# Designing a minibinder against endoribonuclease YbeY

The target was endoribonuclease YbeY from Chloroflexus aurantiacus.

Target sequence: MIYTIEVQLDEGITADSELVERAAAAVLAAEQMPEGCEVGIRITTDDELHRLNRDFRGVDAPTDVLSFADDGHDSRFVVAPDQPRYLGDIAISYQRVLAQAAEYGHSPARELAYLTVHGVLHLLGYDHEQGPAEAARMRTREEEIMTILGLPRE

Starting minibinder: PTEGERLAAELRRVAEAIIEMTVSHHLSHLTEAEQEEFRRRLRAYFELNIRDMLRRGLLKEEAMADIREEMIKIAVKWLFAFLRKVRRQRRQ

Predicted complex (target, then binder):
Amino acid sequence: MIYTIEVQLDEGITADSELVERAAAAVLAAEQMPEGCEVGIRITTDDELHRLNRDFRGVDAPTDVLSFADDGHDSRFVVAPDQPRYLGDIAISYQRVLAQAAEYGHSPARELAYLTVHGVLHLLGYDHEQGPAEAARMRTREEEIMTILGLPRE
Amino acid sequence: PTEGERLAAELRRVAEAIIEMTVSHHLSHLTEAEQEEFRRRLRAYFELNIRDMLRRGLLKEEAMADIREEMIKIAVKWLFAFLRKVRRQRRQ
């Protein structure tokens, strides 16, 4: 593996962590990221994502996925700096994976992979909220990567 | 106290608030020993950097909002790293 994808599942969650690893690596490979890039991915609950959104993003609203990109150069915190290849962390609500899979008629595995792809693209600077052109570019990329994973839209 | 010293003291209060928010809201499921380790490690990291910024003359009123935002970003990064560390220790 030329990338380091650290997946952790909160207590009581039985998600396909190997699929999450493959989905994240597929994004990094498709975006031609250099070897040694690191991403952390946490599969957790709706309540925890809500708290993370509130406490660390200043947004008191529920969400299904959060990305915390590492922007470690230009920091005033220079004593004991982090390694330069860490891209950031993603947190995904497994409750939302299950609910959205049921709503859309997809398997939970497909939805989990989709949210993983979505979250990693955000770490890399994609932003669907910057207007219709950016949203279309992100959706196109998501579909390409999901096809590579063998999980196209049904 | 100098302006820098006053601002350093303010940042220490901010650090304590961020640490306690992080522990109480996101680490309450860990043991008390694990929670205290997180507090100790992050507090030491913030303290080292606050002293460094003070020594370098970087503590100015106009920078304080940005420094607080940086501290919040650091705290969430440390939260995820710490959870990975605890998971690895429990699997051994």

All structures and outcomes described here are computational predictions, and none comes from a binding experiment.

## 1. N49->Q/F80->E

In the binder's second helix, N49 touched target F77 and V79 and hydrogen-bonded to the backbone of V78 and V79. In its third, F80 lay against target R42, L52, F68, D89 and A91. The variant ranked far worse than the starting design. Q49 lost V79, while E80 paired with R42 but gave up the hydrophobic contacts and sat near the like-charged D89. Either mutation could have been responsible.

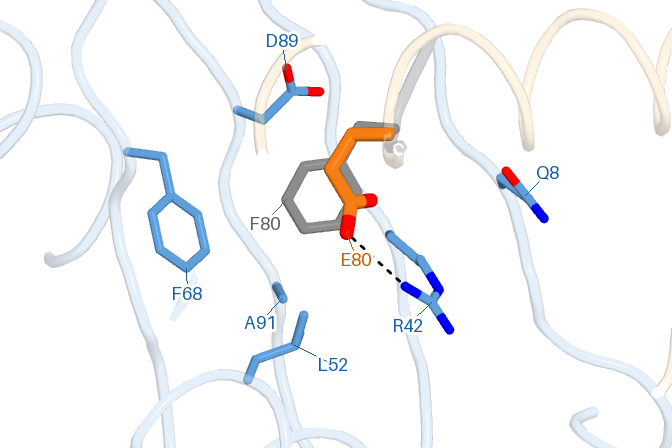
F80->E among target R42, L52, F68, D89 and A91, with the old side chain in gray, the new one in orange and target residues in blue. Throughout, dashed lines are the polar contacts of just the one model drawn; the text counts only contacts that most of the models share.

## 2. R84->E

Binder R84, in the third helix, formed salt bridges with target E6 and D89 and a backbone hydrogen bond to Q8. The modelled interface deteriorated sharply. E84 still touched Q8, but the salt bridges were gone and its carboxylate lay near E6. This acidic patch probably needs a positive partner.

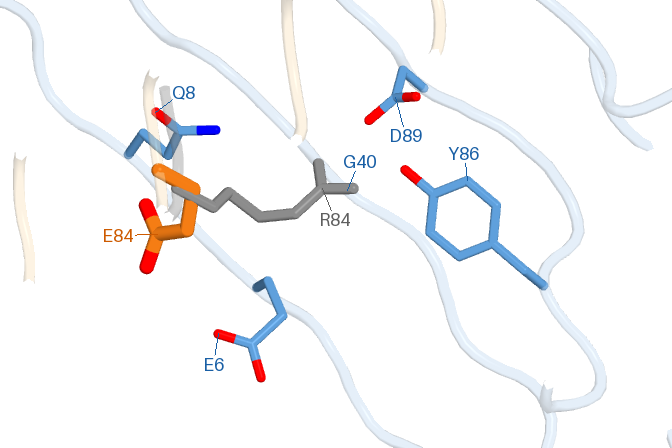
R84->E near target E6, Q8 and D89.

## 3. E70->R

Midway along the third helix, binder E70 made a salt bridge with target R76, hydrogen-bonded to S75 and touched F77. The variant was a better predicted binder and became the current lead. R70 hydrogen-bonded to the backbone of target G72 and rested against D74 and F77. Although it sacrificed a salt bridge, a positive charge may better suit a target loop carrying D70, D71 and D74.

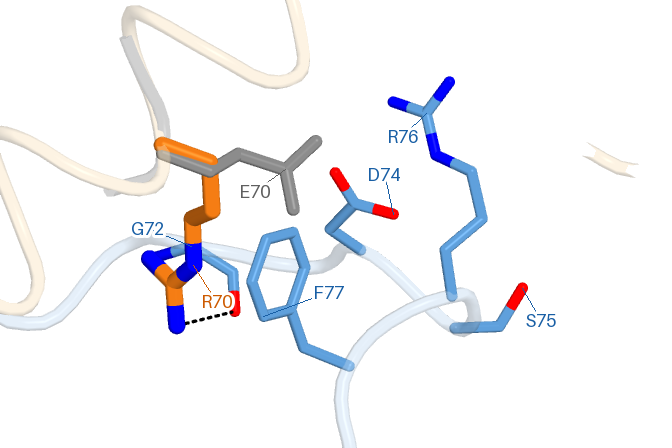
E70->R beside target G72, D74, R76 and F77.

## 4. M21->F/F80->Y

M21, in the binder's first helix, leaned on target D55 and F56, while binder F80 occupied the patch around R42 and F68. Together the mutations were predicted to be very harmful. No reliable binding arrangement emerged, so new contacts could not be assigned. Both substitutions added bulk, and crowding at either site is possible.

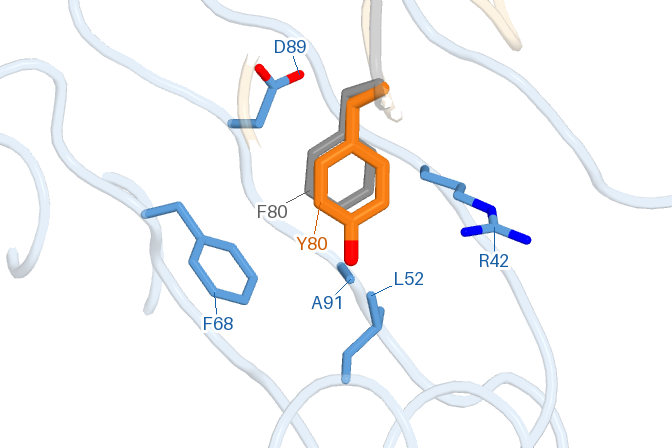
F80->Y near target R42, F68 and D89, with the variant laid onto the earlier design's pose.

## 5. H26->R/R84->K

Binder H26, in the first helix, hydrogen-bonded to target E48 and D55 and nestled against R51, L52 and F56. Binder R84 bridged target E6 and D89. This variant ranked far below the current lead. Its placement on the target was too uncertain to show whether the loss came from the compact histidine ring, the arginine or both.

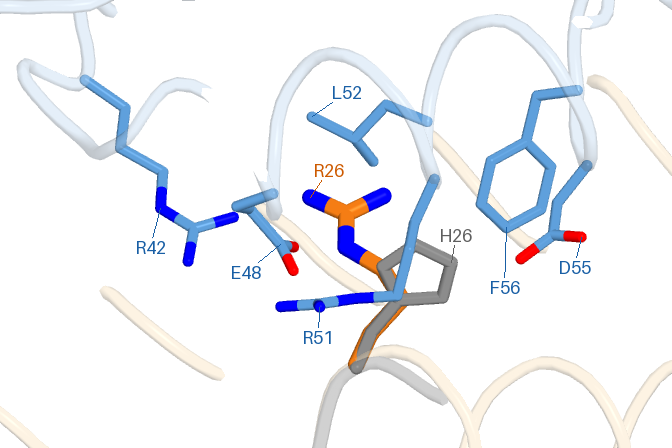
H26->R near target E48, R51 and D55, with the variant superimposed on the earlier design's pose.

## 6. A63->I

A63, early in the binder's third helix, only grazed target R76. The ranking was essentially unchanged, and the current lead stayed. Isoleucine made equally little contact, suggesting that the extra hydrophobic surface found no useful partner.

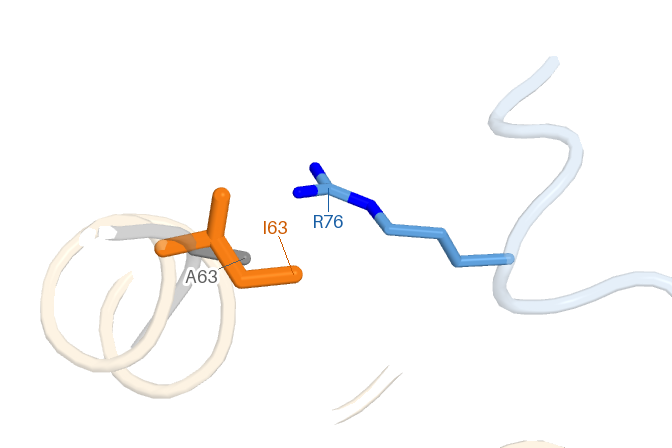
A63->I beside target R76.

## 7. A75->N/R84->K

In the binder's third helix, A75 brushed target F56, and R84 paired with target E6 and D89. The result was a much poorer predicted binder. N75 remained marginal to the interface, while K84 kept the D89 salt bridge but lost the one to E6 and the hydrogen bond to Q8. Lysine may not replace arginine's broad guanidinium group, although asparagine, a poor helix former, could also have contributed.

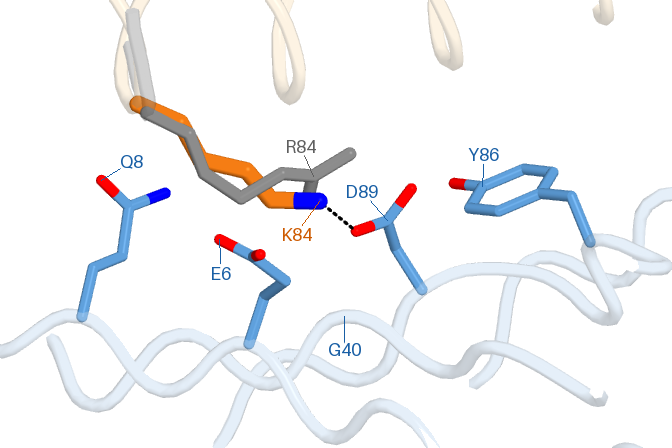
R84->K near target E6, Q8 and D89.

## 8. V76->W

From the third helix, binder V76 fitted against target F56 and F68. Tryptophan was expected to hurt badly. It retained both partners and reached target A69, but binder T22 lost F56 and binder R84 lost its hydrogen bond to Q8. The large ring probably pushed neighbouring parts of the interface out of position.

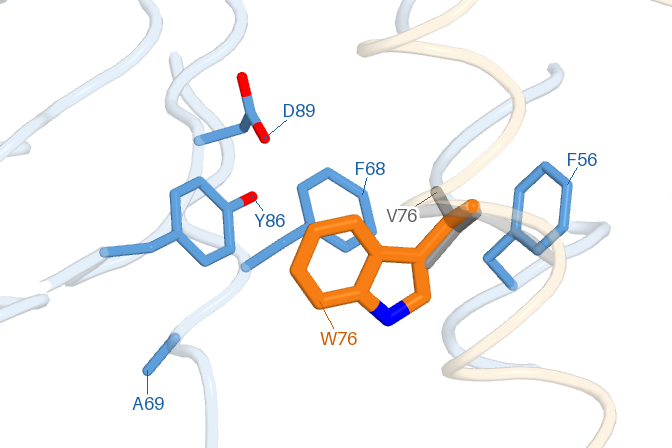
V76->W beside target F56, F68 and A69.

## 9. R88->M

Near the end of the third helix, binder R88 formed a salt bridge with target E6. The mutation was predicted to be harmless but no improvement, and it was not kept. M88 had no lasting target contact. This peripheral charge pair apparently mattered much less than those made by binder R84.

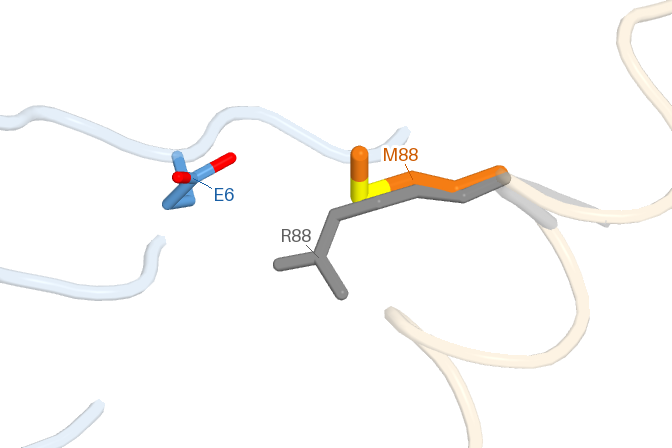
R88->M near target E6.

## 10. A63->L/L83->Q

Binder A63 skimmed target R76, and L83, farther along the same helix, rested on target R42. The modelled interface deteriorated. L63 still made scant contact, Q83 hydrogen-bonded to R42, and binder R70 lost target G72 and F77 while pairing with D74. Since isoleucine at 63 had been neutral, the loss of nonpolar packing at 83 is the likelier cause, though it was not tested alone.

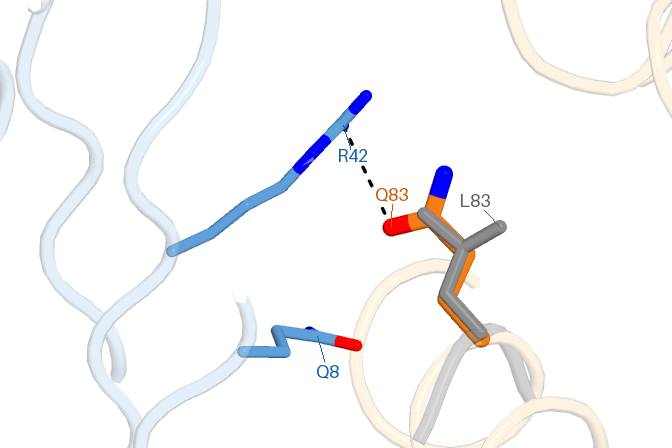
L83->Q near target Q8 and R42.

## 11. L79->F

L79, in the binder's third helix, contacted target F56. With phenylalanine the design ranked better, and it became the current lead. F79 lay against target L52 instead, as neighbouring binder F80 gave up L52 and A91. The larger ring may have covered this hydrophobic part of the target helix more effectively.

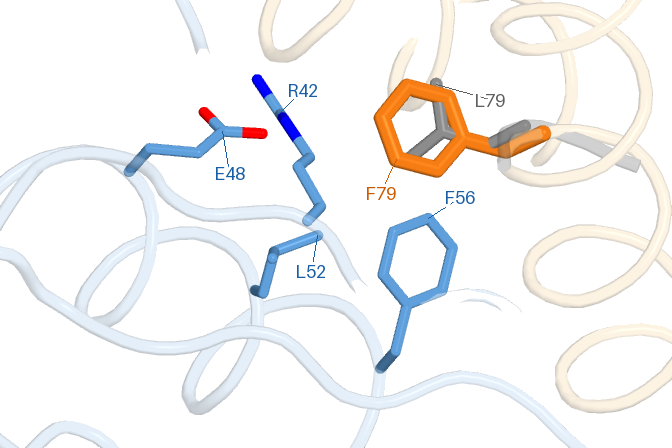
L79->F near target L52 and F56.

## 12. R87->A

Late in the third helix, binder R87 paired with target E6 and touched Q8. Shortening it left the ranking about level, so the current lead was retained. A87 lost the salt bridge and only brushed Q8. Like R88, this arginine seemed dispensable, perhaps because charge pairs at an exposed edge gain little over contact with water.

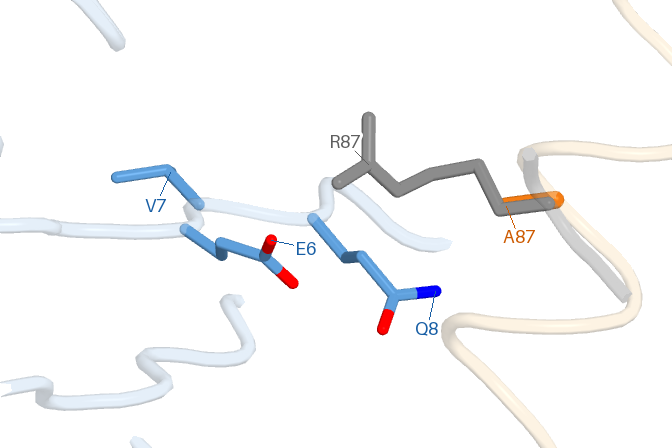
R87->A near target E6, V7 and Q8.

## 13. I67->Y/R84->Q

In the third helix, binder I67 lay against target R76 and F77, while binder R84 touched E6 and paired with D89. The variant ranked far worse. Y67 had no persistent partner, Q84 made only glancing contacts, and the binder's second helix lost contacts with target V78. Both the packing and the charge pair had gone, and their effects could not be separated.

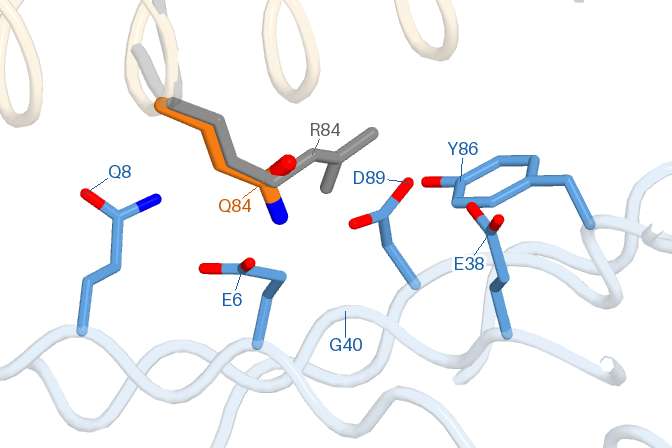
R84->Q near target E6, Q8, G40 and D89.

## 14. D66->W/F80->Y

Binder D66, in the third helix, formed a salt bridge with target R76 while lying close to the acidic D74. Binder F80 contacted target R42, F68 and D89. The modelled interface deteriorated greatly. W66 settled against R76, which lost contact with binder M53 and I67, and I67 also lost target F77. Y80 kept phenylalanine's partners. Tryptophan may have disturbed the loop, but tyrosine had now appeared in two much poorer variants and could not be cleared.

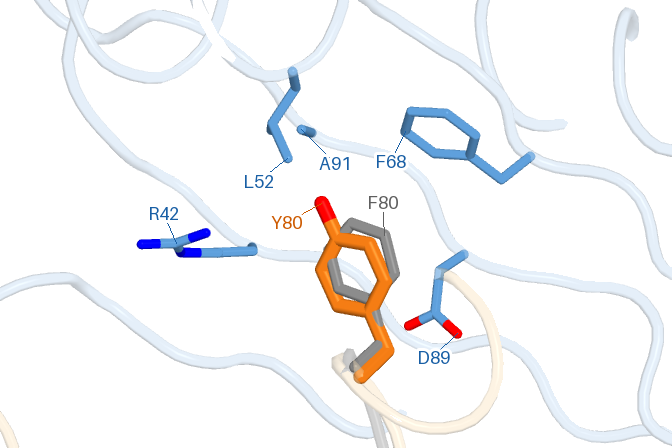
F80->Y beside target R42, F68 and D89.

## 15. D52->E

D52, in the binder's second helix, made faint contact with target V78. The mutation was expected neither to help nor to hurt, and it was dropped. E52 found no regular partner, consistent with a longer acidic side chain offering little to a nonpolar valine.

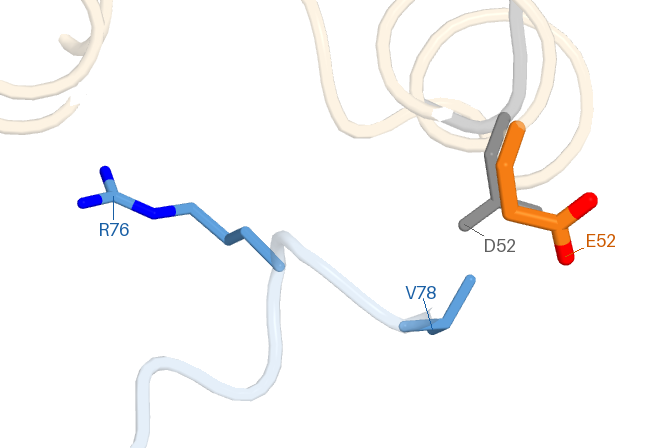
D52->E near target R76 and V78.

## 16. E69->K

Binder E69, in the third helix, had no sustained contact with the target. Reversing its charge made no appreciable difference to the ranking, and the current lead stood. K69 was equally uninvolved. The benefit of positive charge next door at 70 therefore probably depended on where that side chain pointed.

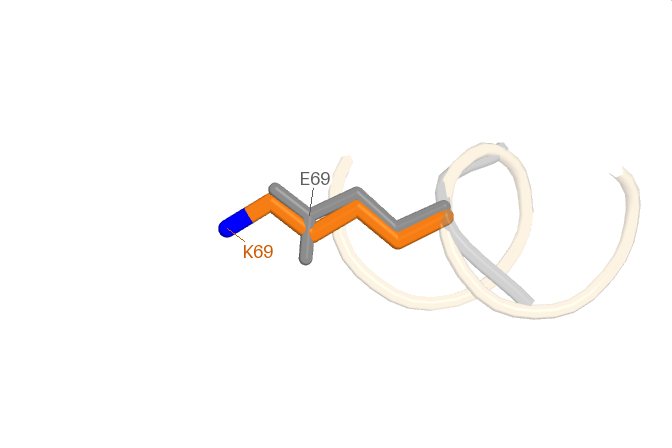
E69->K, with no target residue close enough to be drawn.

## 17. N49->S/R87->A

In the second helix, binder N49 touched target F77 and V78 and hydrogen-bonded to the V78 backbone. Binder R87 contacted target E6 and Q8. The pair gave a better predicted binder, and both mutations entered the current lead. S49 kept the hydrogen bond and the F77 contact, while A87 only grazed Q8. Binder F46 now reached F77, L48 reached V78, and R84 regained its hydrogen bond to Q8. Because R87->A alone had been neutral, serine probably supplied the gain, perhaps by letting the helix sit closer to the loop.

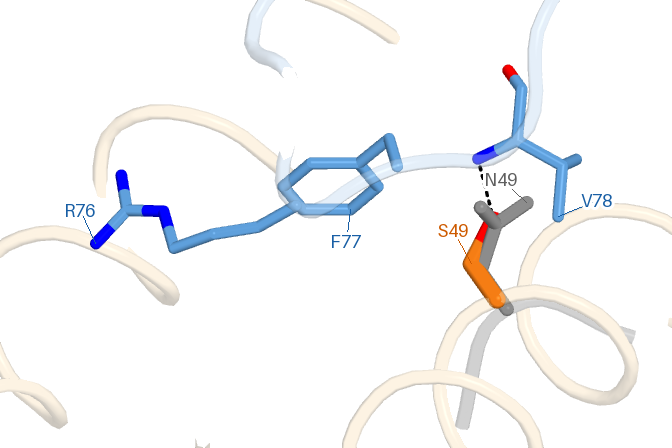
N49->S beside target R76, F77 and V78.

## 18. H25->W/V76->Y

Binder H25, in the first helix, hydrogen-bonded to target R54 and D55 and made a backbone hydrogen bond to R51. Binder V76 sat against target F56 and F68. These mutations were predicted to be strongly harmful and were discarded. W25 retained only R51. Y76 kept valine's partners, but binder F80 lost R42 and binder R84 lost Q8. This resembled the apparent crowding with tryptophan at 76, although the lost histidine bonds may also have mattered.

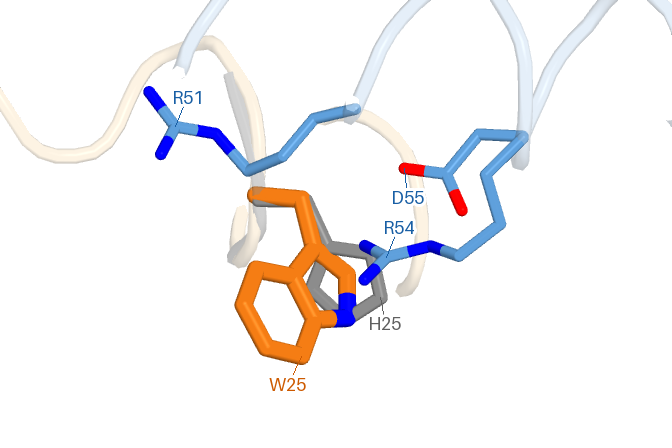
H25->W near target R51, R54 and D55.

## The final design and what YbeY favors

The best design was variant 17, carrying N49->S/E70->R/L79->F/R87->A. It ranked far better than the start, and its interface was predicted with confidence.

Final sequence: PTEGERLAAELRRVAEAIIEMTVSHHLSHLTEAEQEEFRRRLRAYFELSIRDMLRRGLLKEEAMADIRERMIKIAVKWFFAFLRKVARQRRQ

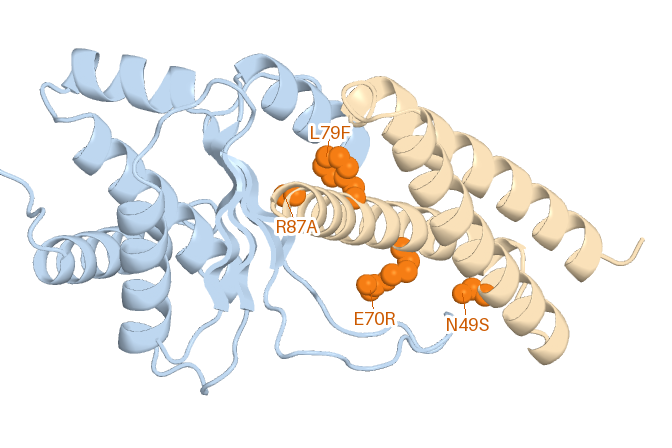
The final complex, with the target in pale blue, the binder in pale orange and side chains that differ from the start as orange spheres.

Around target L52, F56 and F68, the predictions favor hydrophobic side chains of well-matched size: a compact valine at binder position 76 and phenylalanine at 79. They also support keeping binder F80 and L83 against target R42, and H25 and H26 hydrogen-bonded to the target helix around D55, although those four were only changed alongside other residues.

At target E6 and D89, the predictions favor arginine at binder position 84, where every variant with a replacement ranked far worse. Along the target loop from D70 to V78, they favor arginine at binder 70 and probably a small hydrogen-bonding residue at 49, with binder Y45, F46, M53, M71 and I74 providing a largely nonpolar seat for target F77.

Binder positions 52, 63, 69, 87 and 88 tolerated the single substitutions tried. The changes the predictions most clearly disfavor are an acidic residue at 84 and a bulky aromatic at 76, with more tentative warnings against glutamate or tyrosine at 80 and glutamine at 83.